The target is the N-terminal domain of Lon protease from Trichlorobacter lovleyi.

Target sequence: LPLLPIRDVVVYPFMIIPLFVGREMSIKAVDQALAGDRMIMLATQHDIGDEDPTPDKIYNVGTVAMIMRMLKLPDGRVKILVQGLVKARIAEFVEFKPFHTVRIERLVEPVAVDNLETEALMRTVREQLAKIAELGKQISPEVMVILENITDPGSMADLIASNLGLKLSEAQMLLEIEDPVRRLTKVNDLLAREH

Starting nanobody, numbered sequentially along the chain: EVQVVESGGGLVQPGGSLRLSCAASGFTLDPDIHDLGWYRQAPGNQHERVAIIDLIDITEYPDSVKGRFTISRDNAKNTGYLQMNSLKSEDTAVYYCATTLNILAPYILTYWGQGTQVTVSS

None of these binders has been made or assayed, so every structure and every effect on binding is a computed prediction.

What happens when the binder's CDR3 takes two mutations together, Asn102 to Ile and Leu104 to Phe? The mutant scores about level with the starting design, which remains the parent sequence. Ile102 only grazes the target's Ile16, as Asn did. Phe104 keeps leucine's contacts with the target's Phe14, Met15 and Leu159 and adds Ser155 and Asp158, but the binder's Val2 and Ile103 lose touch with target Pro141 and Leu159, respectively.

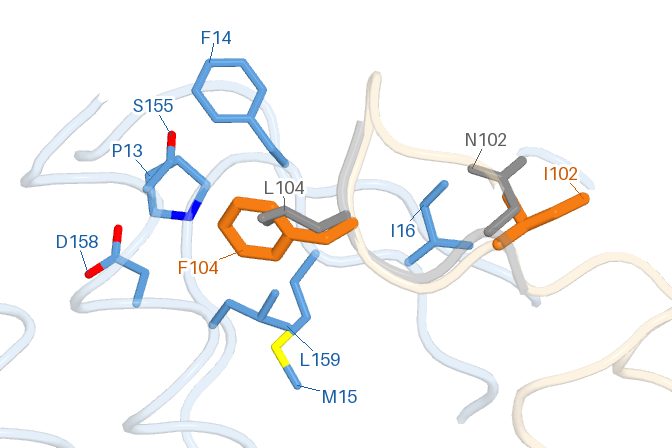
Asn102 to Ile and Leu104 to Phe, with old side chains gray, new ones orange, and target residues including Phe14, Ile16 and Leu159 blue. Each close-up shows one of several predicted models, with close polar atoms joined by dashes; only those that persist from model to model count as bonds in the text.

How does a positive charge fare in CDR1, with His34 to Arg? It scores below the parent sequence. Histidine's hydrogen bond to the target's Glu142 becomes a salt bridge, but the binder's Glu60 loses its own bridge to target Arg69, and binder Leu104 leaves target Met15. Accommodating the longer side chain may cost more than the new charge pair returns.

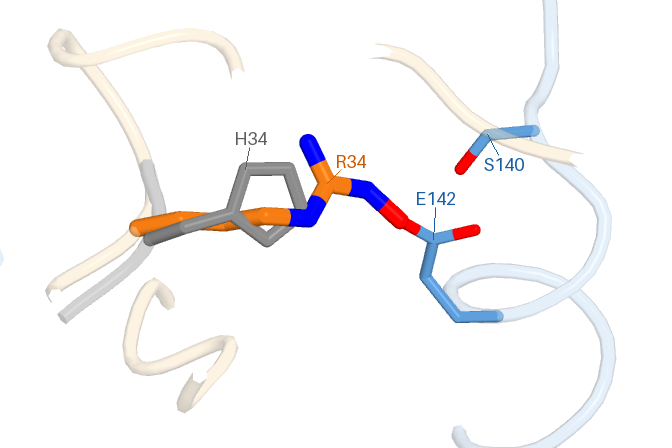
His34 to Arg, beside the target's Ser140 and Glu142.

What does an aromatic ring do in CDR3, with Leu101 to Phe? The score hardly moves, and Leu stays. Both side chains lie against Glu142 and Ile146 on a target helix, and the ring also reaches Val143. That gain may be offset nearby, where binder Ile103 loses target Leu159 and binder Leu104 loses target Met15.

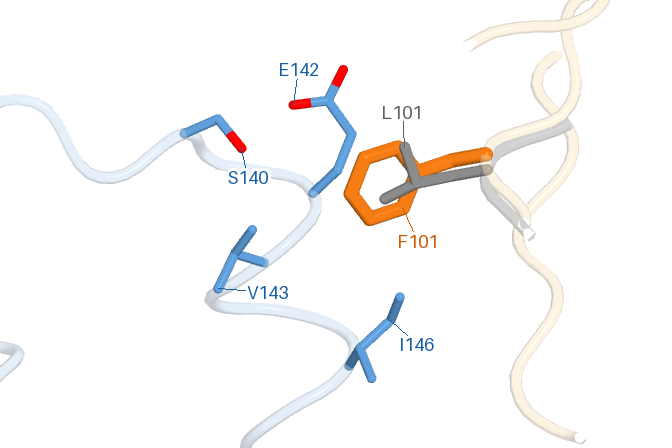
Leu101 to Phe, with the target's Glu142, Val143 and Ile146.

And if a polar CDR3 residue turns hydrophobic, through Asn102 to Val? This mutant is inferior by the score. Valine rests against the target's Ile16, which asparagine only skims, and binder Ile103 gains target Ile146, while binder Val2 loses target Pro141. These contacts do not readily explain the drop.

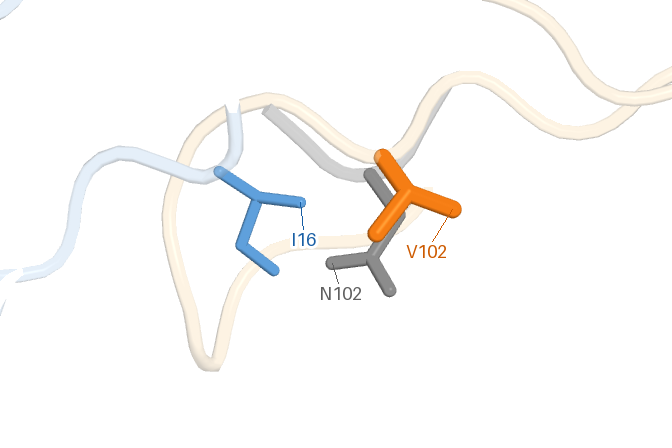
Asn102 to Val, next to the target's Ile16.

Does moving a side chain's branch point matter, as in Leu109 to Ile in CDR3? It does: the mutant scores below the parent sequence. Leucine touches the target's Glu142 and Val145, whereas isoleucine touches Val145 and Ile146. With mixed gains and losses elsewhere the cause is uncertain, but leucine's shape may suit this helix better.

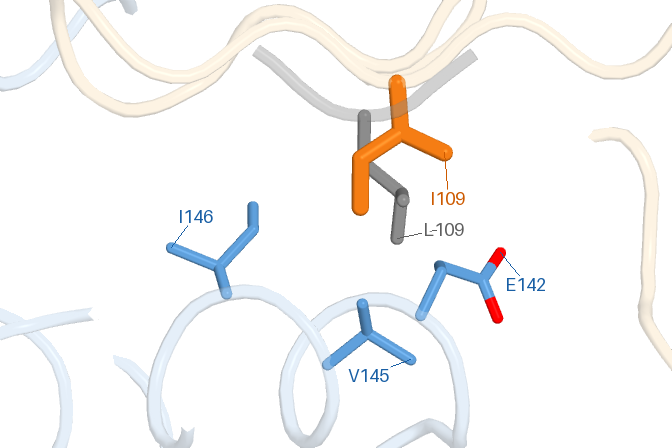
Leu109 to Ile, against the target's Glu142, Val145 and Ile146.

Over in CDR2, what comes of Ile56 to Met? The parent sequence is superior by the score, and Ile is kept. Methionine still meets the target's strands at Arg69, Met70, Lys79, Ile80 and Leu81, but gives up Pro18 and a backbone hydrogen bond to Lys79, which the binder's Leu55 now makes instead. A flexible, unbranched chain may fill this site less snugly than a branched one.

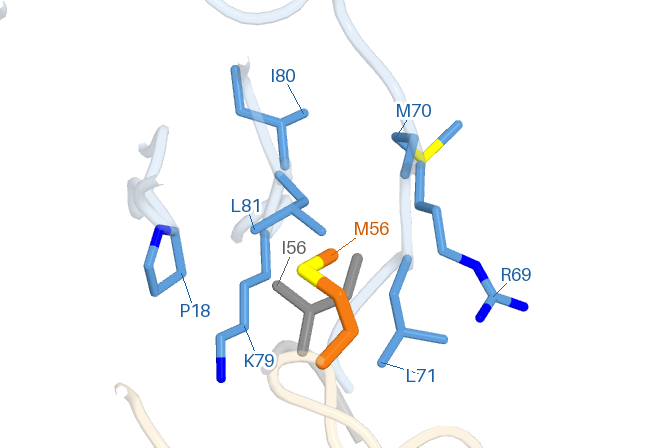
Ile56 to Met, among target residues including Pro18, Arg69, Lys79 and Leu81.

What does Leu104 to Phe do on its own? It scores slightly above the parent sequence and is carried forward. The ring keeps the target's Phe14 and Leu159, loses Met15 in this model, and extends to Ser155 and Asp158, so broader coverage plausibly accounts for the small gain. The comparison also suggests that Ile102 cancels this benefit in the earlier double mutant.

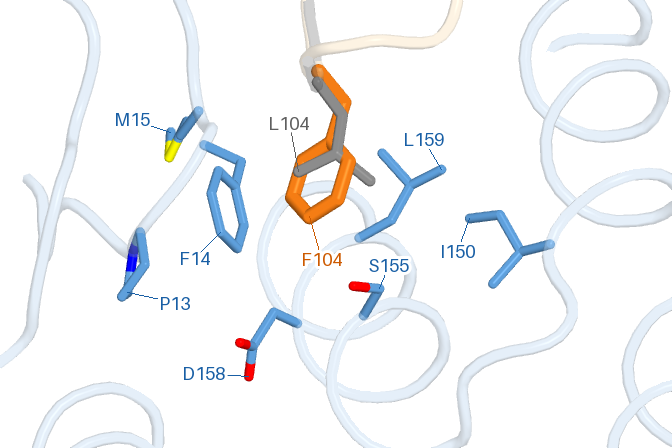
Leu104 to Phe, with the target's Phe14, Ser155, Asp158 and Leu159.

Suppose that ring acquires a hydroxyl, through Phe104 to Tyr: what follows? The score is essentially unchanged, so Phe remains. Tyrosine forms a hydrogen bond to the target's Ser155 and trades Asp158 and Leu159 for Met15, Ile146 and Ile150. A hydroxyl must shed water to enter an interface, and the new bond may only repay that cost.

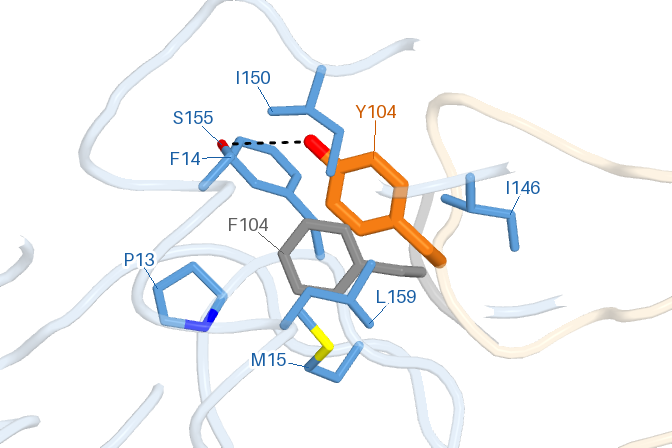
Phe104 to Tyr, with the target's Phe14, Ile146, Ile150 and Ser155.

How about a longer hydrophobic side chain in CDR3, with Asn102 to Met? By the score, it is inferior to the parent sequence. Despite its length, methionine makes only the same glancing contact with the target's Ile16, and contacts elsewhere both come and go. Since valine also loses here, asparagine may suit the loop's shape or its exposure to water.

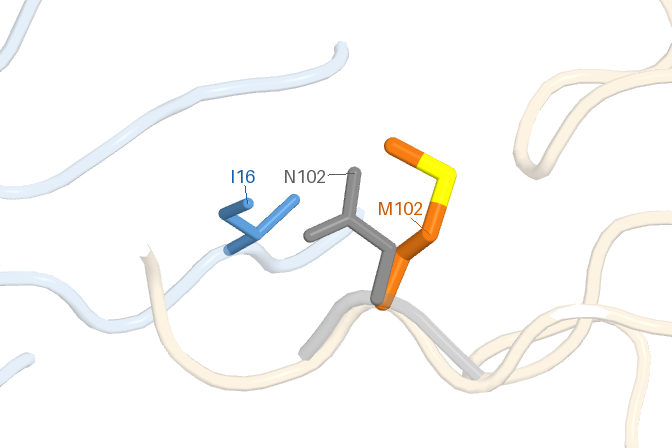
Asn102 to Met, near the target's Ile16.

With Phe104 now in the binder, does Leu101 to Phe behave differently? No, it again scores on a par with the parent sequence and is left behind. The ring touches the target's Glu142 and Ile146, just as leucine does. Elsewhere one salt bridge replaces another: binder Asp32 gains target Lys79, while binder Glu60 loses target Arg69.

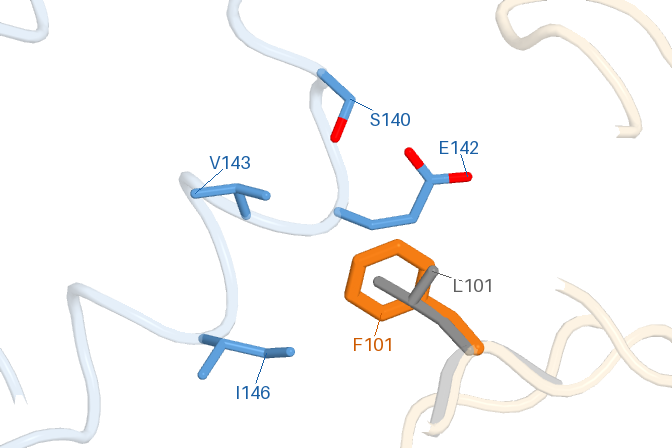
Leu101 to Phe, alongside the target's Glu142 and Ile146.

What is the effect of more bulk in CDR2, from Leu55 to Trp? This mutant scores far below the parent sequence. Leucine touches only the target's Leu81, while tryptophan also spreads over Pro18, Lys79 and Ile80. Meanwhile binder Asp32 loses its packing against target Pro18, as does binder Asp54 against target Arg69. The large ring probably crowds its neighbours, so touching more of the target need not mean fitting it better.

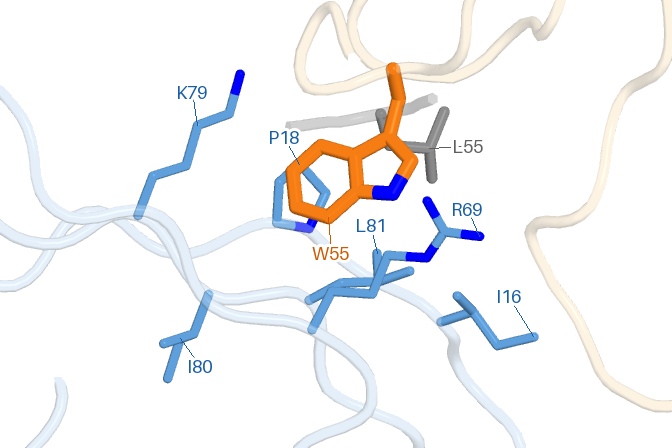
Leu55 to Trp, with the target's Pro18, Lys79, Ile80 and Leu81.

Where does the CDR3 pair Asn102 to Ile and Ile108 to Thr land? It roughly ties with the parent sequence, and neither mutation is kept. Ile102 sits more firmly against the target's Ile16 than Asn does, while binder position 108 has no lasting target contact with either side chain. The tie could hide opposing effects, which this pair cannot separate.

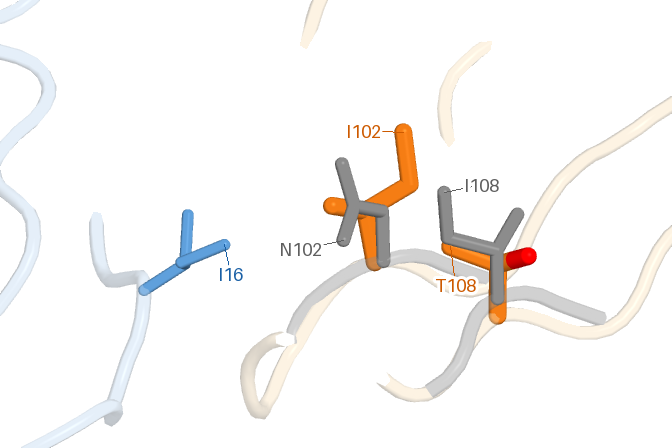
Asn102 to Ile and Ile108 to Thr, with the target's Ile16.

What if Phe104 to Tyr is combined with Leu109 to Trp? The result is far inferior by the score. The mutant cannot be placed on the target with confidence, so there are no new contacts to read. Because Tyr104 alone is neutral in the same parent sequence, suspicion falls on Trp109, alone or in combination; it may be too large for leucine's place against the target's Glu142 and Val145.

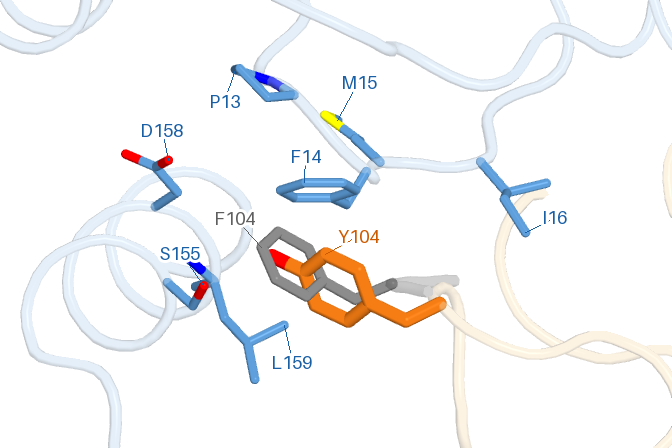
Phe104 to Tyr, with target residues including Phe14, Ser155 and Leu159.

Does trimming one carbon from CDR3, with Ile103 to Val, change anything? The two score about alike, and Ile stays. Either residue makes a hydrogen bond from its backbone to that of the target's Ile16, an interaction that evidently survives a slightly smaller side chain.

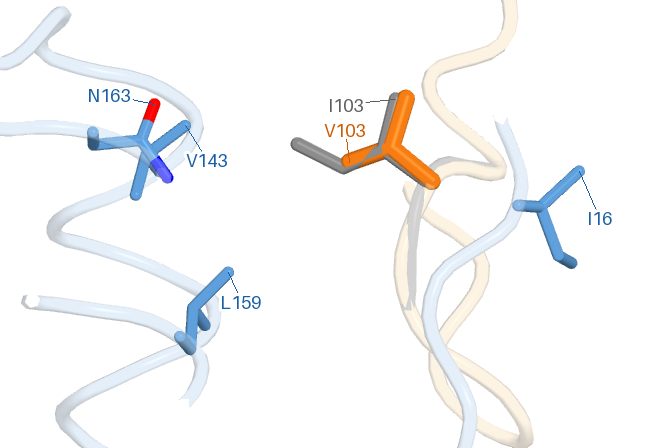
Ile103 to Val, amid the target's Ile16, Val143, Leu159 and Asn163.

Back in CDR1, what does Ile33 to Arg bring? The mutant scores above the parent sequence and takes its place. Isoleucine has no stable contact with the target, whereas arginine reaches Asn163 on a target helix and forms a hydrogen bond. A long side chain with a polar tip seems to recruit an idle position, outweighing the lost packing of binder Asp54 against target Arg69.

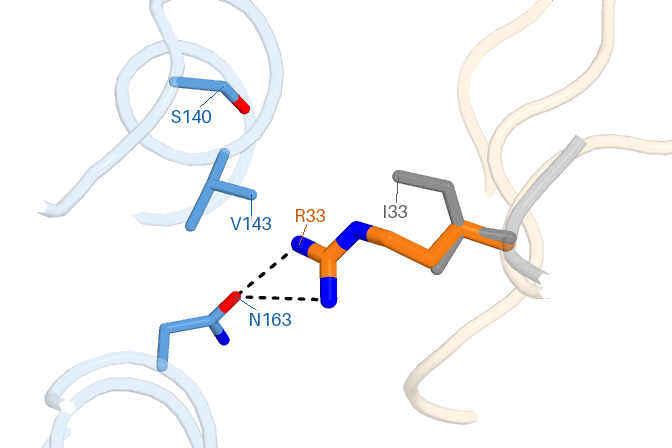
Ile33 to Arg, with the target's Ser140, Val143 and Asn163.

On this Arg33 binder, how do Ile56 to Leu and Phe104 to Tyr fare together? They are slightly superior by the score, and both are kept. Leu56 loses the target's Pro18 but holds Arg69, Met70, Lys79, Ile80 and Leu81. Tyr104 again bonds to target Ser155 and exchanges Asp158 and Leu159 for Ile146 and Ile150, while binder Ala105 gains target Ile16 and Gln83. Neither mutation is tried alone in this background, so the credit belongs to the pair.

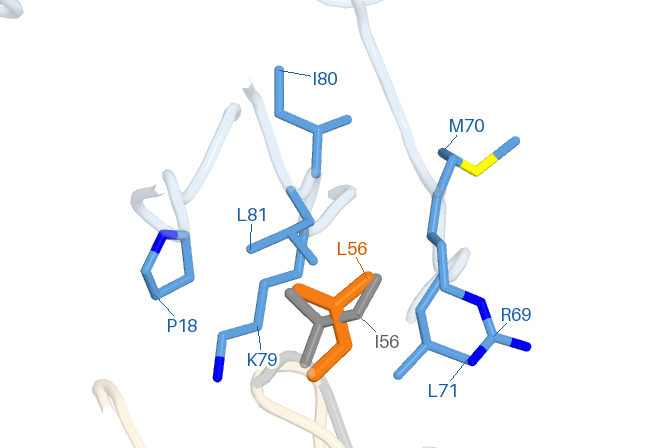
Ile56 to Leu, among the target's Pro18, Arg69, Met70, Lys79 and Leu81.

The best design overall therefore carries Ile33 to Arg, Ile56 to Leu and Leu104 to Tyr. It scores far above the starting nanobody, and its interface is predicted with confidence.

Final sequence: EVQVVESGGGLVQPGGSLRLSCAASGFTLDPDRHDLGWYRQAPGNQHERVAIIDLLDITEYPDSVKGRFTISRDNAKNTGYLQMNSLKSEDTAVYYCATTLNIYAPYILTYWGQGTQVTVSS

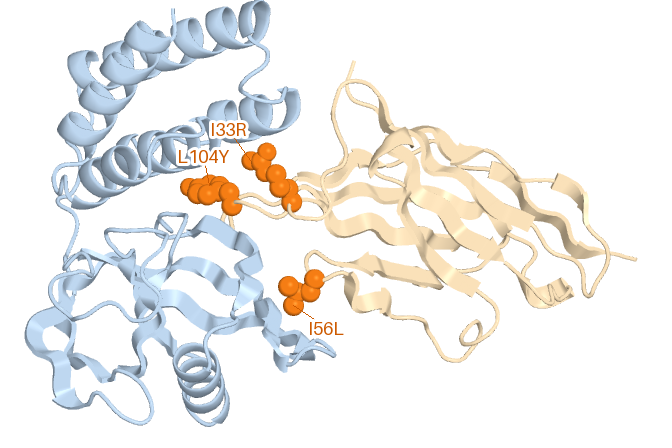
The whole final complex, with the target pale blue, the binder pale orange, and side chains that differ from the start as orange spheres.

So what does this target want from a binder? The predictions favor a CDR3 whose backbone, at Ile103 and Ala105, pairs with the target strand at Ile16 and Phe14. They lean toward an aromatic ring at binder position 104, beside target Phe14 and Ser155, while leucines at binder positions 101 and 109 serve well against the target helix bearing Glu142 and Ile146.

In CDR2 they favor a branched hydrophobic residue at 56, with the acidic Asp54 and Glu60 pairing with target Arg69. In CDR1 they favor hydrogen bonds, from Arg33 to target Asn163 and from His34 to target Glu142.

The choices to avoid in the binder are tryptophan at 55 and probably at 109, along with Arg34, Met56, Ile109, and Val or Met in place of Asn102. Extra bulk or a new salt bridge is no guarantee of better predicted binding, and the clearest single gain comes from giving an unused position a polar partner while leaving the rest of the interface largely intact.